Interviewer: We start with an 88-residue minibinder against protease synthase and sporulation negative regulatory protein PAI 1, from Micrococcales.

The target is: MSIPDPAVAPSAPSLRVAAPADTDDVAALAARTFALACPPTTTAEAIAEHIRTVLSPARFRAHLADPARRVVVAEVDGQTVGYTMVVAAPPADPDVAGALRLRPEIELSKVYVEAGSHGVGVARPLMAETLRIARELAGESGRDAGAGIWLGVNEHNARAIRFYERSGFRIVGTRSFRLSDAVETDHVMERALVATA

The starting binder is: FVEQLAGHLLESDYVEEAIVEMRNGGKRILDVFVRLKSNDEAVLKLEANRVAAISVAFGIAENADEVNVRVETADGKDVREKTYKLKD

In silico complex, binder last:
């Protein structure tokens, strides 16, 4: 996942929770943003397969119907240019579970903003709305006192780390995973969802 | 969307020109042409893969039936070209 460079001042984005009617638009955005996030050596065939199986309209329809998930979309000039997904579920990775301090746990599982001129100035408003929606999601569980939101980000992605720090996240641990032949390390970042201001 | 795809393709320091067209007839066919700034074979290989990956993703997102990708070196002497059929 990457945060676009500001290059052009865009129109202010409109932000909303995706509804089932948005399924095709969100799936299309996920497809475009996935390919842009892949290493340049990833084949077109692998990208097509992932899109068809993981990022399909059927899969997004299921996500939008899942009461434990929320998808927030950002639009500029009638075009969907970014989305996030939050998930109200305990983390499966024990390294993450051991690092998180706040309960209930909301995962910020996807943050994607289109690179280039259409995505400039979108990330901050999208994050703000995502945090507000995550708080609402935590309240629906009846367990929102002490709620937190967390994410994983590659330790070398300084731009994204800075953005998340400015958004109130702090590093609370690490997780490692294999990517092909290599062990990759993510920072686990967390912030409170209960408003203090 | 063709302008968005072309813009993404042009973000590479190696790309001189990108032309993108969606043809709508009995099939929706996305045509993508890129000319590079370099004649280097390694650059051609890497950029052709990048262009194909992005173009196929946009093709799927826009419900294309096929994506035709042609990437050529600056001098036009070396070309990588492939058709991706997106519906089976």
């Amino acid at each position: 996942m990457s945060i676009p460079d500001p290059a052009v001042a865009p129109s202010a984005p409109s932000l909303r929770v995706a509804a089932p009617a948005d399924t095709d638009d969100v799936a299309a955005l996920a497809a475009r943003t996935f390919a842009l996030a892949c290493p340049p050596t990833t084949t077109a065939e692998a990208i097509a397969e992932h899109i068809r199986t993981v990022l399909s309209p059927a899969r997004f329809r299921a996500h939008l119907a899942d009461p434990a998930r929320r998808v927030v979309v950002a639009e500029v000039d009638g075009q969907t240019v970014g989305y996030t997904m939050v998930v109200a579920a305990p983390p499966a990775d024990p390294d993450v579970a051991g690092a998180l301090r706040l309960r209930p746990e909301i995962e910020l599982s996807k943050v994607y903003v289109e690179a280039g001129s259409h995505g400039v100035g979108v990330a901050r408003p999208l994050m703000a709305e995502t945090l507000r929606i995550a708080r609402e999601l935590a309240g629906e569980s009846g367990r929102d006192a002490g709620a937190g939101i967390w994410l994983g980000v590659n330790e070398h992605n300084a731009r994204a780390i800075r953005f998340y720090e400015r958004s109130g996240f702090r590093i609370v641990g690490t997780r490692s995973f294999r990517l092909s032949d290599a062990v990759e390390t993510d920072h686990v970042m967390e912030r409170a969802l209960v408003a203090t201001a | 969307f063709v302008e968005q795809l072309a813009g993404h393709l042009l973000e590479s320091d190696y790309v001189e020109e990108a032309i993108v067209e969606m043809r709508n007839g009995g099939k929706r066919i996305l045509d993508v042409f890129v000319r590079l700034k370099s004649n280097d074979e390694a650059v051609l290989k890497l950029e052709a893969n990048r262009v194909a990956a992005i173009s196929v993703a946009f093709g799927i997102a826009e419900n294309a039936d096929e994506v035709n990708v042609r990437v050529e070196t600056a001098d036009g002497k070396d070309v990588r070209e492939k058709t991706y059929k997106l519906k089976d």

How does it sit?

Designer: Every structure and binding change here is computed, not measured. The binder's second helix supplies most contacts: L46 lies against target P40, I54 against L36, V56 against A44, F58 against R32, I60 against A48 and I51, and A61 against A28 and R32. Its N49 hydrogen-bonds to the target backbone at P40 and T42, and its E62 forms a salt bridge with target R32.

On the binder's first helix, Q4 hydrogen-bonds to target Q79 and E114, while H8 rests on target L36 and A115. Near the binder's end, K82 pairs with target E45, Y84 meets target A44, and L86 makes a backbone hydrogen bond to target R52.

Interviewer: Is predicted binding tighter or looser after H8N/N49L?

Designer: Neither, really, so the start remains the incumbent. Binder N8 keeps target L36 but loses A115. Leucine at 49 cannot make side-chain hydrogen bonds and only brushes the target's P40 to T42 loop. The contacts don't explain why these losses cost so little.

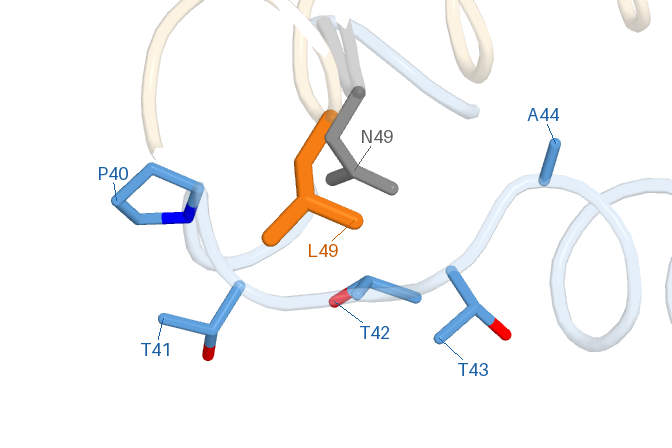
N49L beside target P40, T41 and T42, with the old side chain gray, the new one orange and target residues blue. Each close-up shows one of several predicted models, with close polar atoms joined by dashes; the discussion ignores those that don't recur across predictions.

Interviewer: Does E11D hold the target more firmly than the incumbent does?

Designer: No, about as firmly in the prediction, and it isn't kept. This binder loop glutamate only grazes target A115. Aspartate keeps the charge with less reach and finds no lasting contact, so apparently little is at stake.

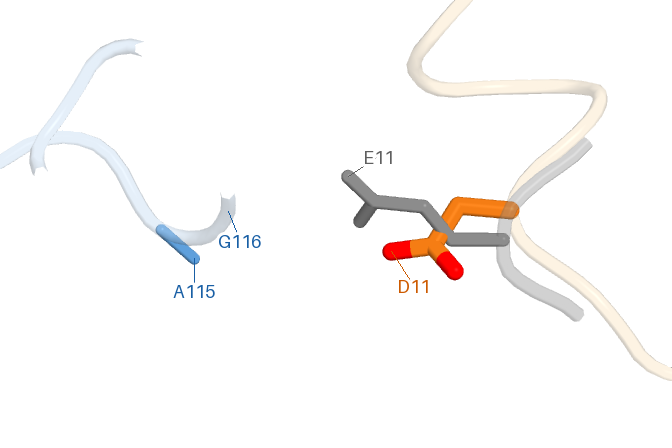
E11D near target A115 and G116.

Interviewer: Rate A57I/Y84I: helps, hurts, or neutral?

Designer: It hurts predicted binding badly, and the mutant cannot be placed reliably on the target. Binder A57 sits just within reach of target A31, A35, I47 and I51, where a branched isoleucine may not fit. But the binder's fourth strand also loses the ring that lies on target A44, so neither edit takes the blame alone.

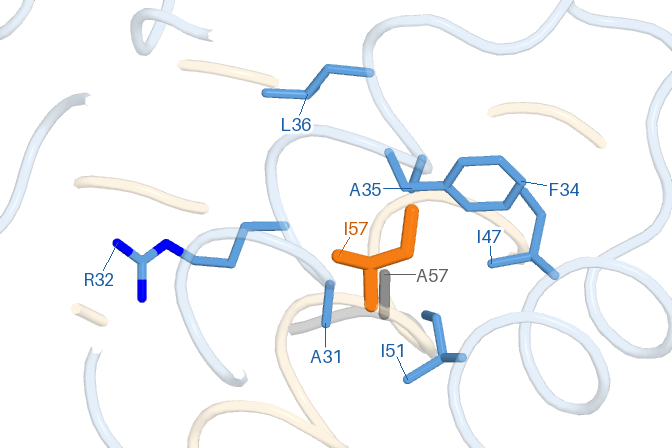
A57I, laid onto the earlier design's pose, among target A31, A35, I47 and I51.

Interviewer: Could A57G boost binding?

Designer: Yes, it is predicted to, and this mutant becomes the incumbent. Glycine lightly touches target A31, R32 and I51, and binder Y84 gains packing against target E45. Glycine usually costs a helix some stability, but I infer that removing the methyl lets this one settle better against the target's helices.

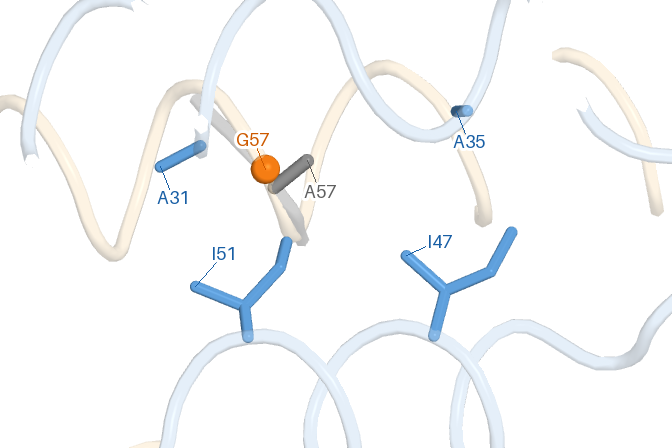
A57G facing target A31, A35, I47 and I51.

Interviewer: What's the verdict on E11D/E47N?

Designer: Favourable: modelled binding improves, and both edits join A57G. Binder E11, which in the glycine design hydrogen-bonds to the backbone of target G116, gives way to an aspartate resting on target A115. Binder H8 gains packing on target E114 and hydrogen bonds to E114 and the A115 backbone. Binder position 47 has no stable contact before or after. E11D alone is neutral in the starting design, so the gain could reflect E47N, the new background or the combination.

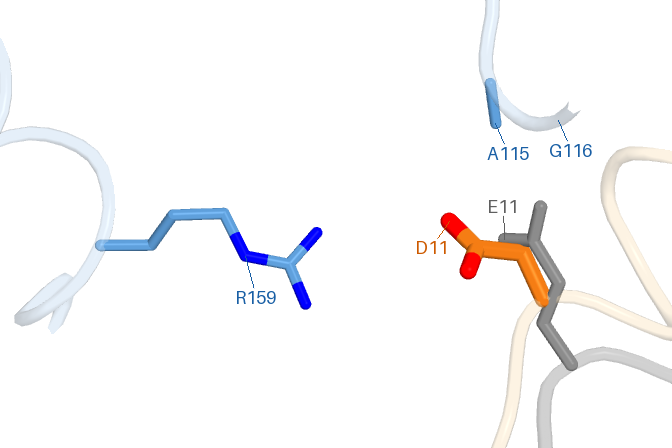
E11D with target A115, G116 and R159.

Interviewer: Tighter or looser after L46V/A53E/Y84N/K87R?

Designer: Much looser, by prediction, so the incumbent stays. The shorter V46 nearly loses target P40. Binder N84 trades ring packing for a hydrogen bond to target E45, and R87 loses a faint touch on target R52. Binder E53 presses on target T42 and I47, possibly burying a charge, though any of these edits could contribute.

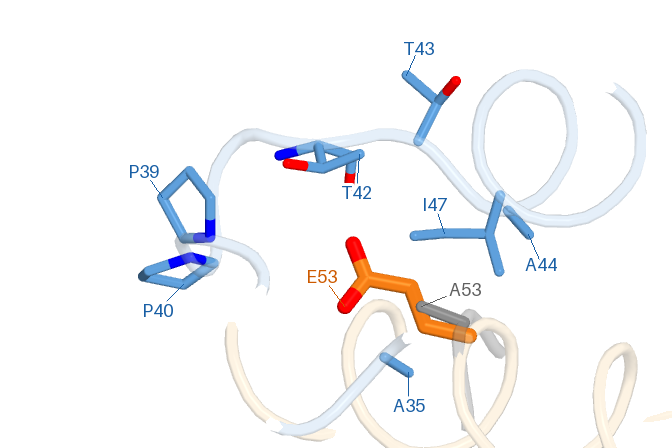
A53E among target A35, T42, A44 and I47.

Interviewer: I'm curious whether D11K/G57A leaves the target more firmly bound.

Designer: No, less firmly, as modelled, and neither is kept. Binder K11 only skims target A115 and G116, while H8 loses its packing on target E114 and A115 and its bond to the A115 backbone. New hydrogen bonds from binder N49 and R50 to the target backbone don't compensate. The result fits a preference for glycine at 57, although the charge reversal at 11 may matter too.

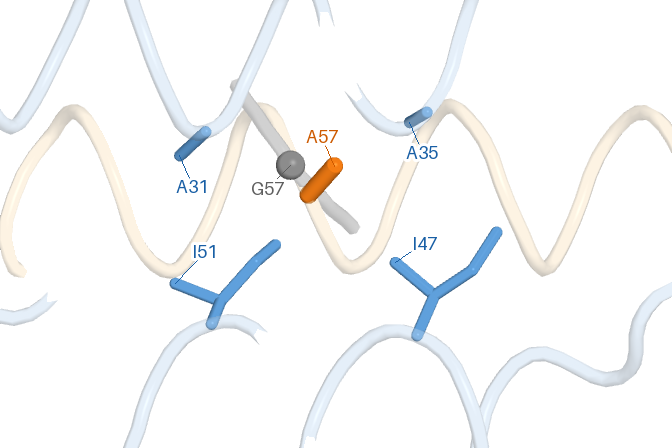
G57A opposite target A31, A35, I47 and I51.

Interviewer: Does H8E/A53V help, hurt, or make no difference?

Designer: It hurts computed binding greatly and is dropped. Binder E8 still touches target A115 but loses histidine's hydrogen bonds, and binder D11 comes off A115. Glutamate may be repelled by target E114. Meanwhile, binder V53 presses against target A35, A44 and I47, which alanine only brushes, so the added contact could be crowding.

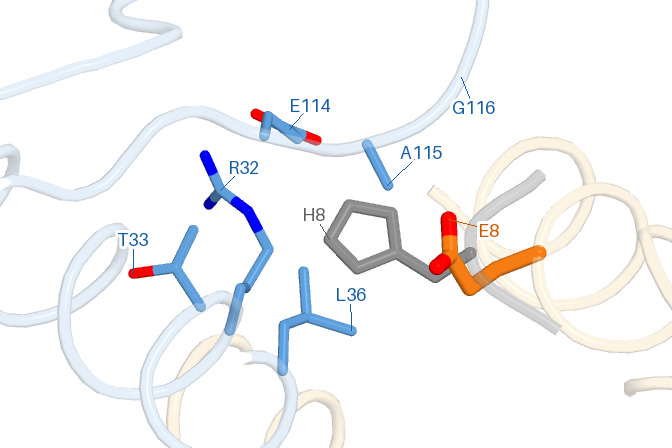
H8E near target L36, E114 and A115.

Interviewer: Could D11Y/F58E/A61P/K85W strengthen binding?

Designer: No, the expected binding falls sharply, and the incumbent stands. Binder Y11 lies on target A115 and G116, E58 still meets target R32, and P61 meets target A28 and A31. Binder W85 loses a marginal contact with target R52. Those contacts hardly explain the drop. Proline may distort the second helix, or the ring at 58 may be missed.

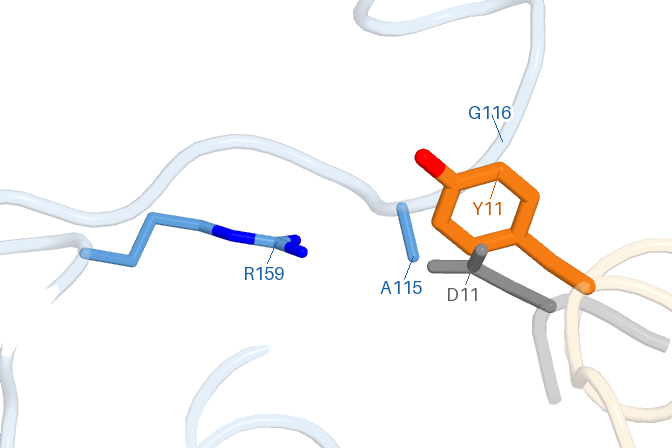
D11Y beside target A115, G116 and R159.

Interviewer: What's the verdict on Q4R/A52S?

Designer: Neutral. Predicted binding is about unchanged, so neither is adopted. In the incumbent, Q4 rests on target H118. Arginine keeps that and adds a salt bridge to target E114 and hydrogen bonds to Q79 and the T80 backbone. It also approaches the positive charge of target R32, which may cancel the benefit. Binder position 52 grazes target A44 either way.

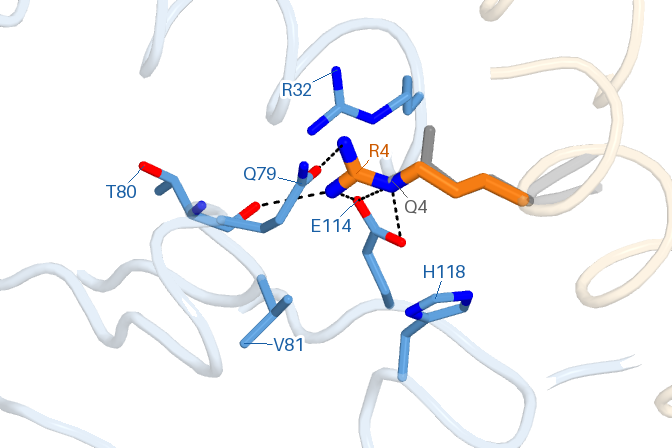
Q4R among target R32, Q79, T80, E114 and H118.

Interviewer: Tighter or looser with I54V/A61L/E62N/K85L?

Designer: Far looser in the prediction, with no dependable pose, so it is set aside. Valine shortens the side chain that covers target L36, and leucine adds bulk where alanine meets target A28. Either could spoil the fit. Binder E62 and K85 only skim target R32 and R52 in the incumbent, but their edits can't be ruled out.

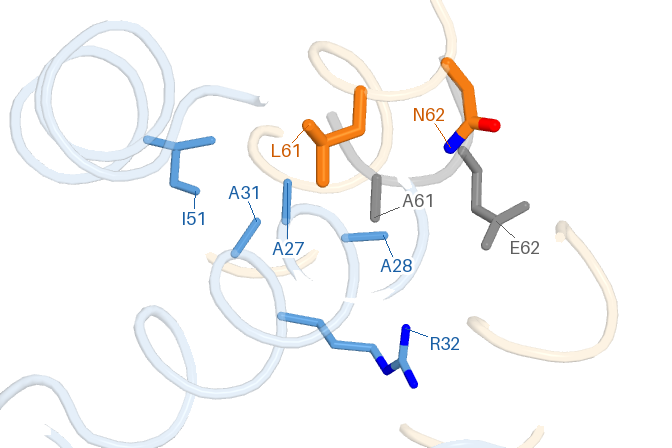
A61L/E62N near target A28, A31 and R32.

Interviewer: Is the target held more firmly with A53V/F58I/E62V/K82M?

Designer: No, much less firmly, as computed, and the incumbent remains. The mutant's placement is too uncertain to read contacts from. Methionine cannot keep binder K82's salt bridge to target E45, and isoleucine removes the ring lying on target R32. Valine at 53 again accompanies a large loss, but again among other edits.

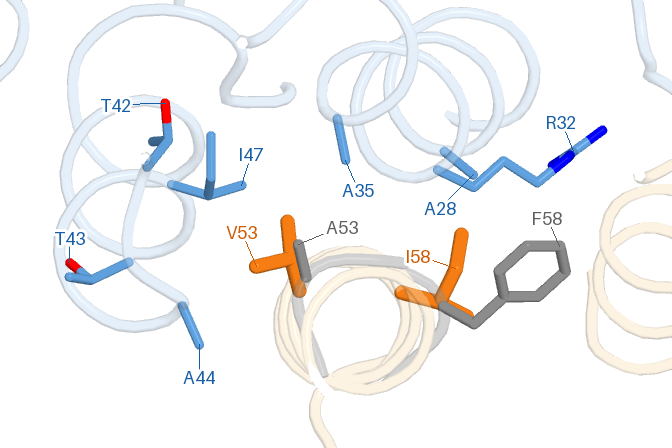
A53V/F58I with target R32, A35, A44 and I47.

Interviewer: How would you rate N49L/I54V/A61I/L86Q?

Designer: It hurts predicted binding severely, leaves no trustworthy pose and isn't kept. The edits disturb the binder's partners for the target's P40 and T42 backbone, L36, A28 and R52 all at once. Shrinking 54 while enlarging 61 again goes badly, which makes that pair suspect without proving it responsible.

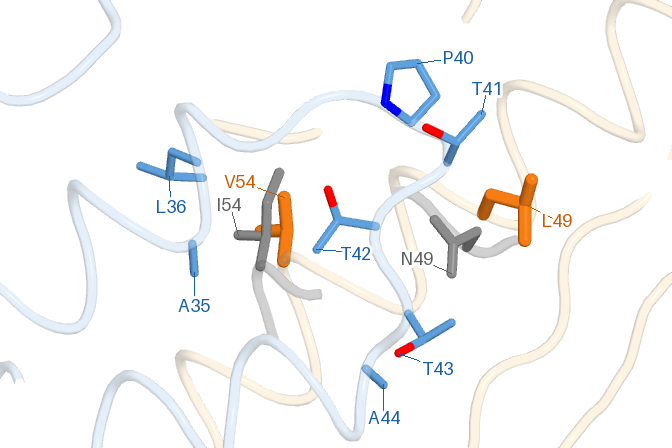
N49L/I54V beside target L36, P40 and T42.

Interviewer: Could Q4R alone boost binding?

Designer: No, binding is expected to stay level, so the incumbent holds. Arginine gives up glutamine's contact with target H118 for a hydrogen bond to Q79, plus packing and a salt bridge with E114. Repulsion from nearby target R32 may again offset the gain.

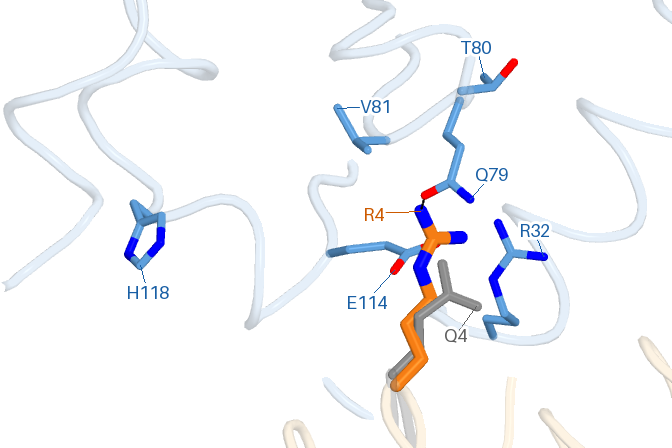
Q4R with target R32, Q79, E114 and H118.

Interviewer: What's the verdict on F1M/Q4R/E41L/A52S?

Designer: Favourable: predicted binding improves, and this mutant becomes the incumbent. Binder F1 has no lasting contact, whereas the flexible methionine lies against target R32. Binder R4 packs against target Q79, E114 and H118 and forms the E114 salt bridge, still close to R32. Binder position 41 has no steady contact either way, and S52 just brushes target A44. Since Q4R/A52S is neutral, adding F1M/E41L seems to make the difference. The new contact points to methionine, but no mutant isolates it.

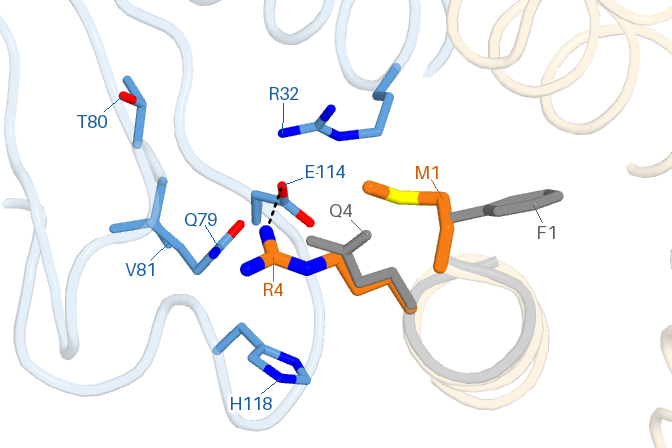
Q4R/F1M near target R32, Q79, E114 and H118.

Interviewer: Which design comes out best overall?

Designer: That one, carrying F1M/Q4R/E11D/E41L/E47N/A52S/A57G. Its predicted binding is far better than the start's, and its interface is modelled with confidence.

Its sequence is: MVERLAGHLLDSDYVEEAIVEMRNGGKRILDVFVRLKSNDLAVLKLNANRVSAISVGFGIAENADEVNVRVETADGKDVREKTYKLKD

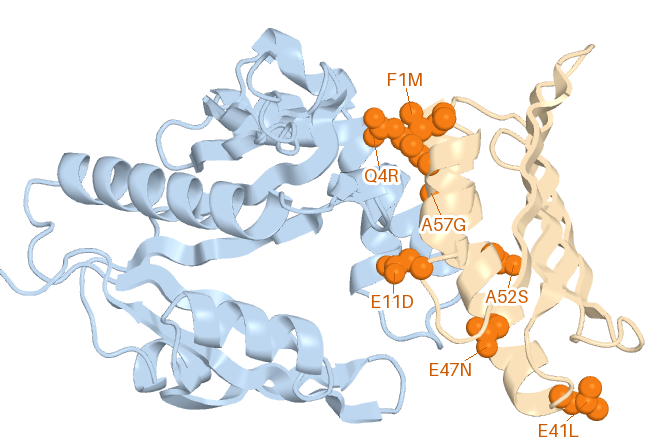
The whole final complex, with the target pale blue, the binder pale orange and side chains that differ from the start as orange spheres.

Interviewer: So what does this target want from a binder?

Designer: The predictions favour a closely fitting second helix with small residues at 53, 57 and 61. Glycine at 57 is the only gain traced to a single edit. Around these, the best design keeps hydrophobic L46, I54, V56 and I60 against target P40, L36, A44 and I51 respectively, and aromatic F58 against target R32. Its polar N49 and R50 bond to the target backbone, though N49 appears replaceable in the starting design.

On one flank, the predictions favour binder H8 hydrogen-bonding to target E114 and A115, with a short D11 alongside. Binder position 4 accepts glutamine or arginine, and M1 may help by covering target R32. On the other flank, they favour keeping the binder's positive K82 and aromatic Y84 at target E45 and A44, and the L86 backbone bond to target R52.

They argue against extra bulk at binder 53, 57 or 61, proline within the second helix, an acid at 8, and trimming or replacing the side chains at 46, 54, 58, 82 and 84. Apart from the preference for glycine over alanine at 57, those warnings come from combined edits, so each remains an inference.